The starting design was a nanobody against the hydrogenase maturation factor HypD of Rhodobacter capsulatus, seated on a largely helical surface mainly through CDR2 and CDR3.

Target sequence: MKFASEFRDPALAKGLLAEIARLADQIGATAEKPVHIMEICGGHTHSIFRYGLDKLIHPGIEFIHGPGCPVCVLPRARVDECIEIAGRPEVIFCTFGDAMRVPGSKLSLMQAKAAGADIRMVYSPLDALELARRNPGREVVFFGLGFETTTPSTALAIQQAAREGLANFSVFCNHITVPEPIRALLDDPYMRLDGFIGPGHVSMVIGIHPYDFIAEDYGKPLVVAGFEPTDLLQSVLMVLRQISQGRAAIENQYARVVPEHGNRVSLAAIADVYERRPSFEWRGLGEIDASGLRIRAAYRAHDAEEKFGVGYAGQRAAVEEAEGCACGAVMTGRMKPVACAQFGKGCTPEMPLGALMVSSEGACAAYWQYGGARAAE

Starting nanobody: QVQLQESGGGLVQPGGSLRLSCAASGFKFSDYGMSWVRQAPGEGREWVSSISYRGSKTYYADSVKGRFTIARDNVKNTLYLLMDSLKSDDTAVYYCAKDMYSIWEGPFDYWGQGTQVTVSS

This is the structural model for those sequences.
Amino acid sequence: MKFASEFRDPALAKGLLAEIARLADQIGATAEKPVHIMEICGGHTHSIFRYGLDKLIHPGIEFIHGPGCPVCVLPRARVDECIEIAGRPEVIFCTFGDAMRVPGSKLSLMQAKAAGADIRMVYSPLDALELARRNPGREVVFFGLGFETTTPSTALAIQQAAREGLANFSVFCNHITVPEPIRALLDDPYMRLDGFIGPGHVSMVIGIHPYDFIAEDYGKPLVVAGFEPTDLLQSVLMVLRQISQGRAAIENQYARVVPEHGNRVSLAAIADVYERRPSFEWRGLGEIDASGLRIRAAYRAHDAEEKFGVGYAGQRAAVEEAEGCACGAVMTGRMKPVACAQFGKGCTPEMPLGALMVSSEGACAAYWQYGGARAAE
Amino acid sequence: QVQLQESGGGLVQPGGSLRLSCAASGFKFSDYGMSWVRQAPGEGREWVSSISYRGSKTYYADSVKGRFTIARDNVKNTLYLLMDSLKSDDTAVYYCAKDMYSIWEGPFDYWGQGTQVTVSS
Repeated sequence: MKFASEFRDPALAKGLLAEIARLADQIGATAEKPVHIMEICGGHTHSIFRYGLDKLIHPGIEFIHGPGCPVCVLPRARVDECIEIAGRPEVIFCTFGDAMRVPGSKLSLMQAKAAGADIRMVYSPLDALELARRNPGREVVFFGLGFETTTPSTALAIQQAAREGLANFSVFCNHITVPEPIRALLDDPYMRLDGFIGPGHVSMVIGIHPYDFIAEDYGKPLVVAGFEPTDLLQSVLMVLRQISQGRAAIENQYARVVPEHGNRVSLAAIADVYERRPSFEWRGLGEIDASGLRIRAAYRAHDAEEKFGVGYAGQRAAVEEAEGCACGAVMTGRMKPVACAQFGKGCTPEMPLGALMVSSEGACAAYWQYGGARAAE
Repeated sequence: QVQLQESGGGLVQPGGSLRLSCAASGFKFSDYGMSWVRQAPGEGREWVSSISYRGSKTYYADSVKGRFTIARDNVKNTLYLLMDSLKSDDTAVYYCAKDMYSIWEGPFDYWGQGTQVTVSS
């Protein structure tokens, strides 16, 4: 089997697939009435498609690609606000490379850079902090994008800038949280989710207990999983065991890495620097209560929204999604990427219409690259 | 806007009892874990007790275990601390604190103003 031979332990993978098939049959899962399992993290989405797990696994198991890719949920309005800041002649705008191709209402950040804006690709918020030290006559702005995996490092950069009195460093904060969008999805009466593969890297920071509501209030199992194919297969098996037993709990398959209570140092930095926004916009999902982070008043000097009067500190324009883009339906599992009318036509990796085609962790990009809907000839 | 308002403190003799309350508003109280944290004069803040968002799990510092009981009412959006067998060491300002991620012992993103408990012989 070609895909199985790429695994670190093909014999273990084969055994796990066999056990998954036995439990799926016992549950009565079929292609016509599947068990729906959402992988929350884009890294899991990438791994599933890279190793062909969606094709190797029992046909009664259907993966639903969740919102755990920060580029994928970046609103067009936030891209527009980044471009507004970056267009100021005094500004050096620093961003991770993944965000540069996300379509705004007129331009992406990459197109704005080509048009003359001083936009620089960085690999950490510390790179932006160093640029601010080297360029005291410029305003250095870091685009704070990501979930709890990246939130602590941005917090540490803000704390360091404050300790140094480095007045020309600020962050345009678009940091978001994992539990709140999951709650919003579970509250949607049209969602049919039976279980979850919980994020591995986010859970290193926040632990496993922030997911307790999924089991306790919604009766759905969640397994925090590693990224190796056998980690994912074992986690699917653990979800199916809970379903077969009529049980819902939060389990940690990735306990070798993920501490039960998370990383206390990282969490303390998050709590020191940020507070929750009352509501926050998610591309394709709308407004989700308490799901975004903003910089606290104590660090106001380093808050780019406040410094430039942009975003939630300024006037926000309503920005509609591009005509024909079905990102919301794909993100919520109502549609596969290949069923989108624009897939492979008006929306390609070279000319992305929606954010899900930009990042390799996006469902549309993964289908494009790995041929997830390709006929099994 | 998030608000946490403590009440029920006061002066009590050793061995006495008090019931602290914390009224919560400005957020969905039933979504978050809550904690009590105290600060004695000249000391840092000391975590006392935590309760999960549903109230199904409770946690206590060793110094108060068996004497204090944390509870919550998700209909009234109120956190409680029932303190029995009070000692002079329990003298402190008691703060209501909201967990940021519904984990015990913090981190806490919001705090109340505190209520004074004085245990004096």

All complexes were modelled, so structures and binding outcomes alike are predictions rather than measurements. Residues are numbered sequentially along each chain, not by an antibody scheme.

In CDR2, Tyr53, Arg54 and Lys57 faced an acidic patch formed by target Asp212, Glu216 and Asp217. In CDR3, Met100, Tyr101, Ile103 and Pro107 covered a mostly nonpolar surface that included target Ile206, Pro210, Leu267, Ile270 and Ala271.

The first candidate, Y32I+I103E, was expected to reduce affinity. Binder Ile103 had rested against target Ile206, Pro210, His261 and Leu267. Glutamate instead hydrogen-bonded to target His209 and brought its negative charge near Asp212. Binder Tyr32 had only grazed HypD, and isoleucine made no lasting contact. The salt bridge from binder Asp31 to target Arg183 also disappeared. Lost packing and charge repulsion were plausible causes, though the edits were not separated.

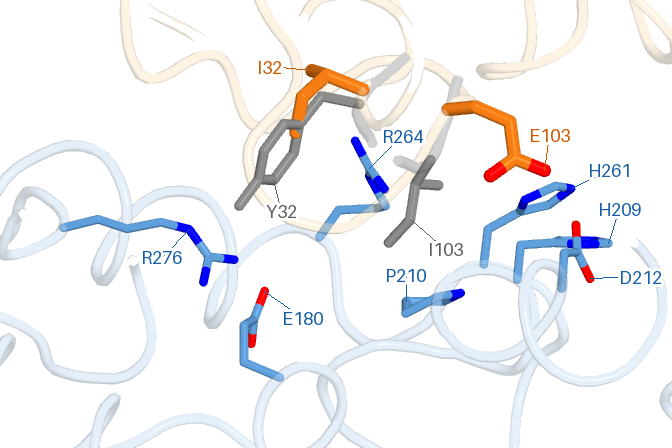
I103E and Y32I, with old side chains in gray, new ones in orange and target residues, including His209, Asp212 and Arg276, in blue. Here and below, any dashes link polar atoms that lie close in one sampled model; the description keeps to bonds found in a majority of the models.

Y53S+Y101E was expected to reduce affinity sharply. Binder Tyr53 had lain against target Phe213 and hydrogen-bonded to Glu216 and Asp217, while binder Tyr101 had bonded to target Glu148 amid Pro179, Ile206 and Pro210. The edited nanobody could not be placed reliably, so its contacts were unknown. Removing both rings probably cost substantial packing, and glutamate seemed a poor match for a nonpolar site beside another acid.

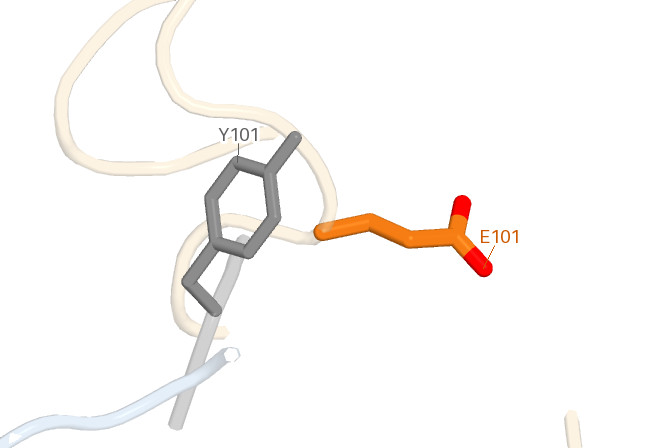
Y101E, with the old binder laid onto the new pose and no target residue close enough to draw.

K57R+I103T was expected to enhance affinity and became the running best. Binder Arg57 kept the salt bridge to target Asp212 and also reached Glu216. Binder Thr103, smaller and more polar than isoleucine, retained packing only with target Pro210. Either better charge pairing or a better fit at position 103 could have been responsible.

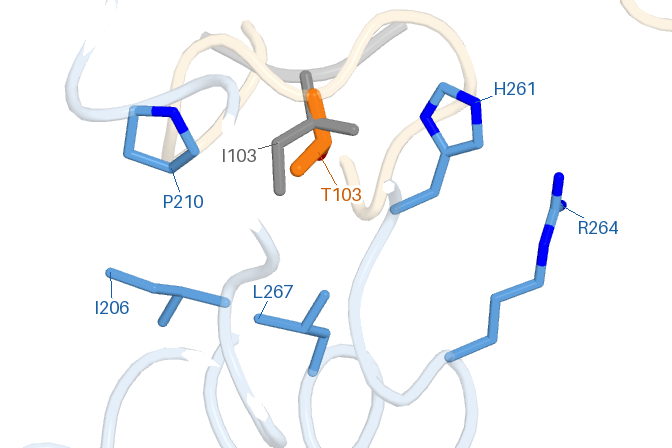
I103T near target Ile206, Pro210, His261 and Leu267.

With R57K+S102L, predicted affinity stayed about the same, and neither edit was kept. Binder Lys57 bridged the same acids as arginine, suggesting that either cation could serve. Leucine at binder position 102 settled against target Pro210 and Phe213, where serine had made little contact, but binder Asp31 lost its salt bridge to target Arg183.

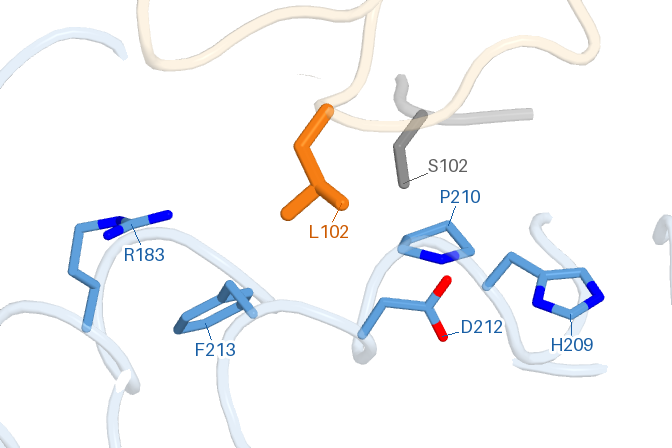
S102L beside target His209, Pro210 and Phe213.

R57K+M100F+T103D was expected to leave affinity essentially unchanged and was set aside. Binder Phe100 kept methionine's contact with target Ile270 and extended the packing to Arg276 and Leu293. Binder Asp103 leaned on target His209 instead of Pro210, while binder Lys57 preserved the salt bridges. A benefit from the ring may have been offset by placing an acid near the acidic patch.

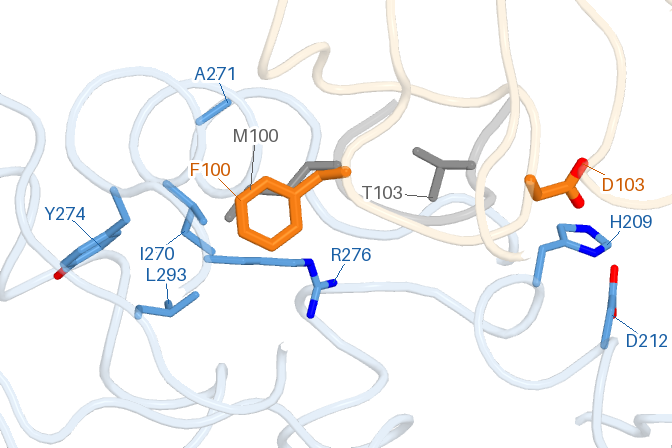
M100F and T103D with target His209, Asp212, Ile270, Arg276 and Leu293.

L79V+D84N made no appreciable difference to expected affinity and was dropped. Neither framework position engaged HypD steadily, before or after editing.

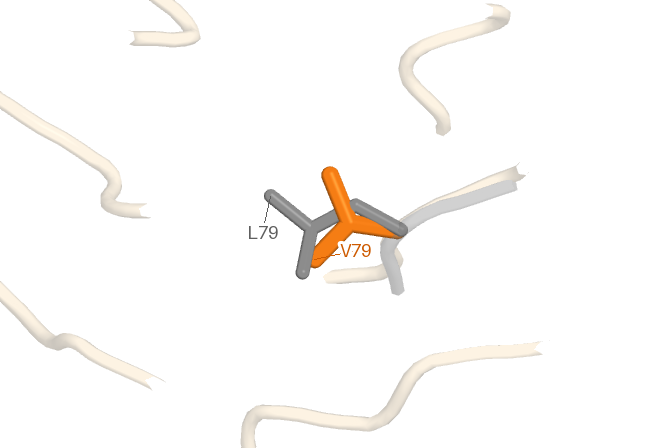
L79V, with no target residue within drawing distance.

M100F+P107A was expected to enhance affinity, and both edits were carried forward. Binder Phe100 lay against target Ile270, Tyr274, Arg276 and Leu293 and preserved the backbone hydrogen bond to Arg276. Binder Ala107 still touched target Leu267 but gave up proline's contact with Ala271. Elsewhere, target Glu216 exchanged its salt bridge with binder Arg57 for a hydrogen bond with binder Ser56. The broader aromatic packing was the likeliest source of the gain, although M100F was not tested alone.

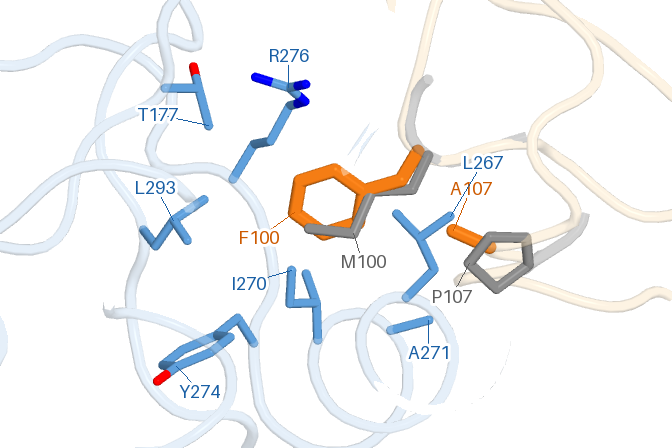
M100F and P107A among target Leu267, Ile270, Ala271, Tyr274, Arg276 and Leu293.

For S35H+R57K+A107P, the expectation was slightly enhanced affinity, making it the running best. Binder Pro107 recovered target Ala271, and binder Lys57 paired with target Glu216 as well as Asp212. Binder position 35 remained off the interface. In CDR3, Thr103 regained target Pro210, and Trp104 and Glu105 came against target His209. Since the design gave up its Ala107 with no net penalty, Phe100 looked more likely to explain the previous gain.

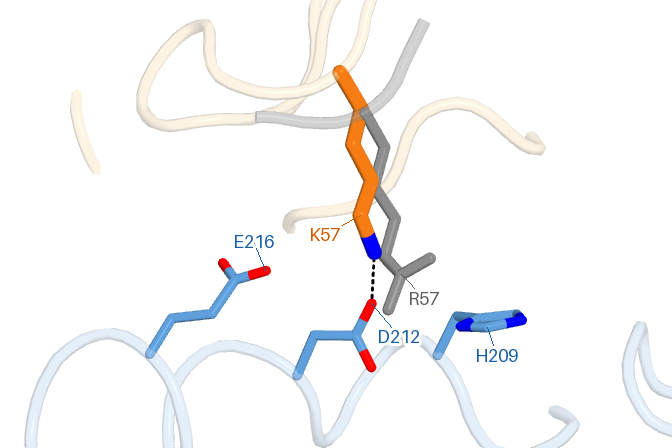
R57K with target His209, Asp212 and Glu216.

S49A+Y60H+S102T was expected to reduce affinity and was discarded. The framework positions had no stable contact with HypD. Binder Thr102 pressed on target His209, which serine had only brushed. Around it the contacts shifted: target Glu216 lost its bonds to binder Tyr53 and Lys57 and bonded to binder Ser56 instead. This CDR2 rearrangement may have caused the decline, but it could not be traced to one edit.

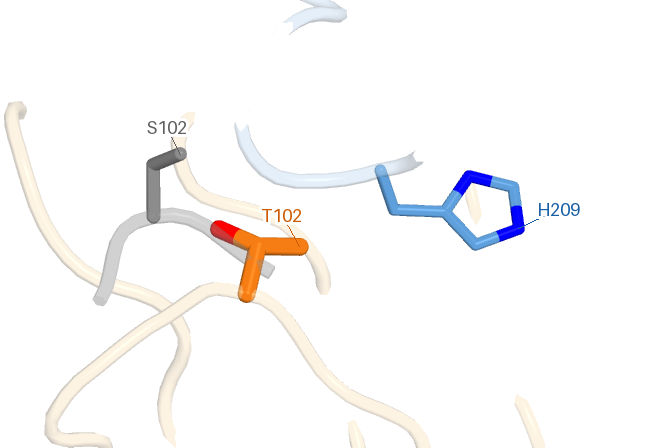
S102T beside target His209, with the old binder laid onto the new pose.

Expected affinity held roughly level with H35S+E105Y, so the running best stood. Binder Tyr105 lay against target His209 and His261 as glutamate had, but lacked the hydrogen bond to His261 and the backbone bond to Arg264. Those bonds appeared dispensable, or the ring compensated for them. Binder position 35 again made no steady contact.

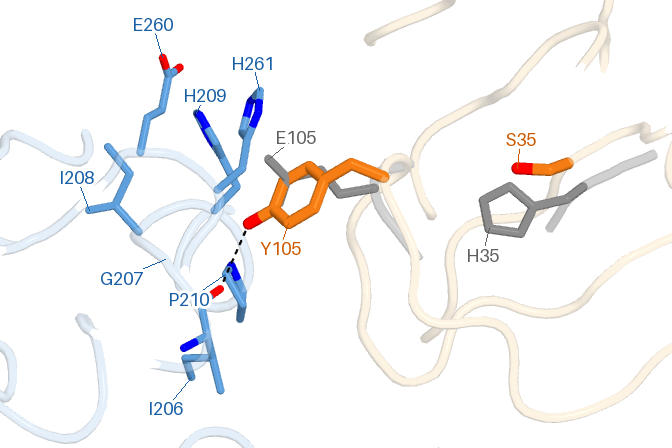
E105Y and H35S, with target residues including His209, Glu260 and His261.

Q1E+H35G+L82Q was expected to enhance affinity slightly, and all three edits were kept. None of these binder positions held a contact with HypD in either form, so the interface offered no explanation.

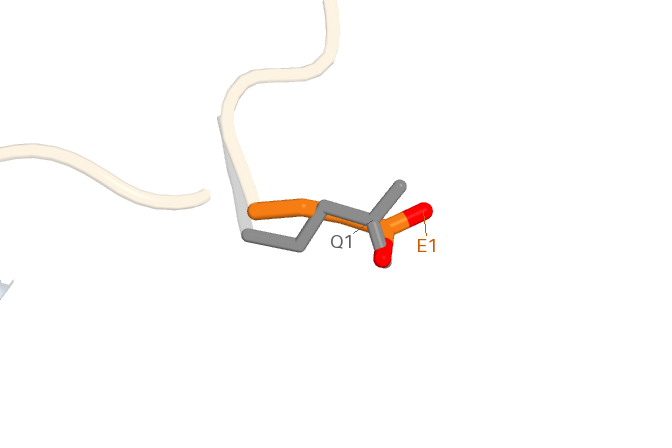
Q1E at the binder's amino terminus, with no target residue near enough to show.

G106Q+P107M was expected to reduce affinity greatly and was not retained. Binder Gly106 had hydrogen-bonded through its backbone to target Arg264, and glutamine still bonded to that residue. Binder Met107 lay along target Arg264, Leu267 and Ala268 but left Ala271. Binder Thr103 and Trp104 lost their packing on target Pro210 and His209, respectively, and binder Lys57 lost target Glu216. Glycine permits unusual backbone angles and proline restricts them, so two long side chains may have distorted the loop. Alanine had been tolerated at 107, which pointed to bulk or the missing glycine more than to a strict need for proline.

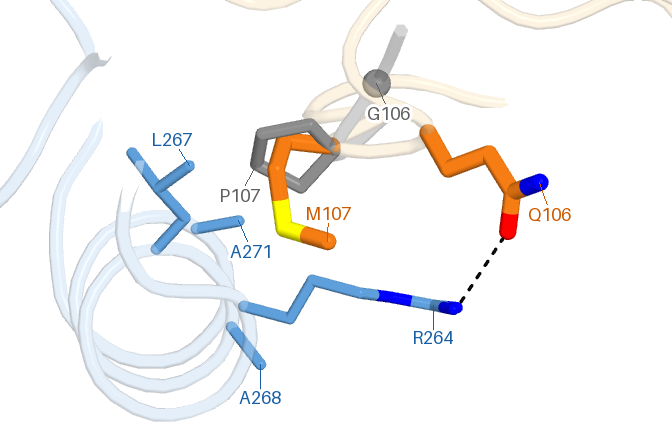
P107M and G106Q facing target Arg264, Leu267, Ala268 and Ala271.

A71S+L79V was predicted to have little effect on affinity and was left behind. Both framework sites stayed clear of the interface.

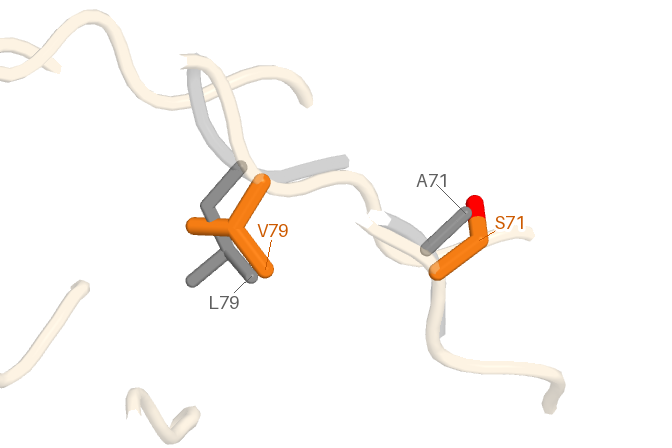
A71S and L79V, with no target residue in drawing range.

The single edit G44E also left expected affinity about where it was and was not adopted. This framework position did not engage HypD, although binder Asp31 picked up a contact with target Arg183.

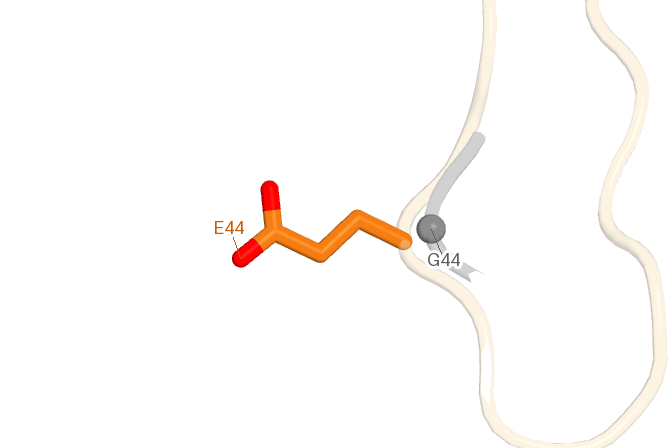
G44E, with no target residue close enough to appear.

G10R+E43K+D84N was expected to bind about as well as the running best, which stayed in place. None of these framework residues made steady contact with HypD. Links from binder Lys57 to target Glu216 and from binder Tyr110 to target Glu275 disappeared without evident cost.

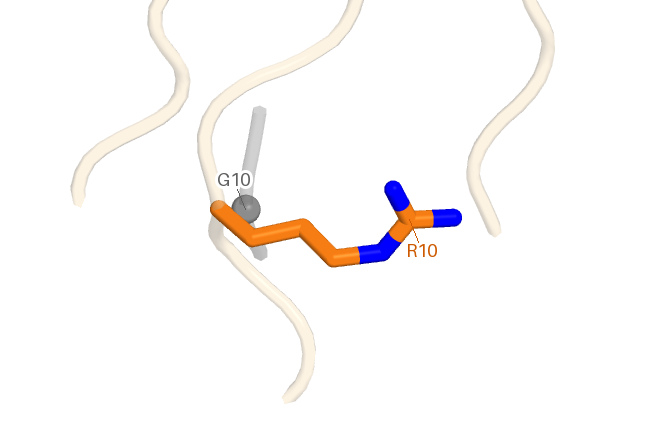
G10R, with no target residue near enough to draw.

G10R+Y60H+V75A likewise brought no clear change in predicted affinity and was not kept. The edited framework sites lay off the interface. Binder Lys57 again lost target Glu216, suggesting that this salt bridge mattered little by itself.

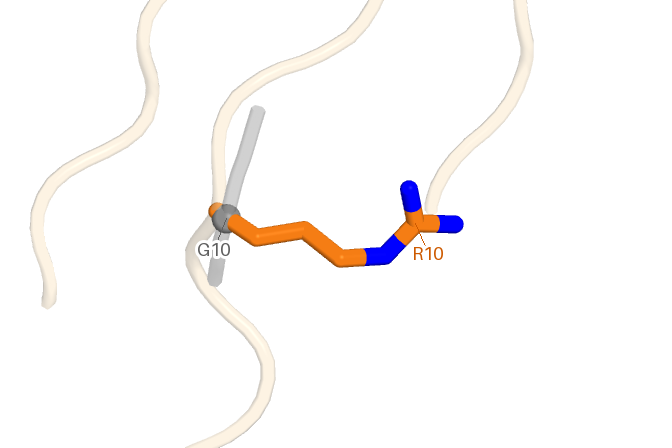
G10R in the binder framework, with the target beyond drawing distance.

The overall best was the design reached with Q1E+H35G+L82Q. It differed from the start by Q1E+S35G+L82Q+M100F+I103T, a combination expected to enhance affinity greatly, and its interface was modelled with confidence.

Final nanobody: EVQLQESGGGLVQPGGSLRLSCAASGFKFSDYGMGWVRQAPGEGREWVSSISYRGSKTYYADSVKGRFTIARDNVKNTLYLQMDSLKSDDTAVYYCAKDFYSTWEGPFDYWGQGTQVTVSS

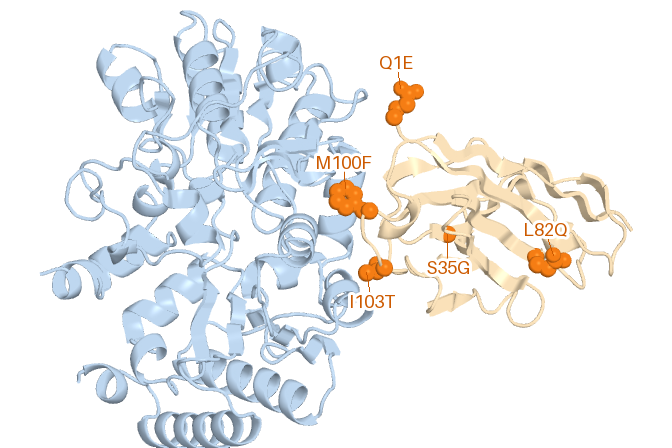
The whole final complex, with HypD in pale blue, the nanobody in pale orange and side chains that differ from the start as orange spheres.

Overall, the predictions favored a binder that met target Asp212, Glu216 and Asp217 with hydrogen-bond donors and positive charge: Tyr53, Arg54 and either lysine or arginine at 57. In CDR3 they favored an aromatic Phe100 against target Ile270, Arg276 and Leu293, and Tyr101 covering nonpolar surface while bonding to target Glu148. The preferred designs also carried a small, neutral threonine at 103, glycine at 106 and a compact proline or alanine at 107. Extra packing at binder position 102 brought no evident benefit, and most framework edits changed little. Because edits usually came together, the cautions apply to combinations: the predictions argued against an acid at 103 paired with loss of binder Tyr32, and most strongly against replacing both binder Tyr53 and Tyr101 with nonaromatic polar residues or putting long side chains at both 106 and 107.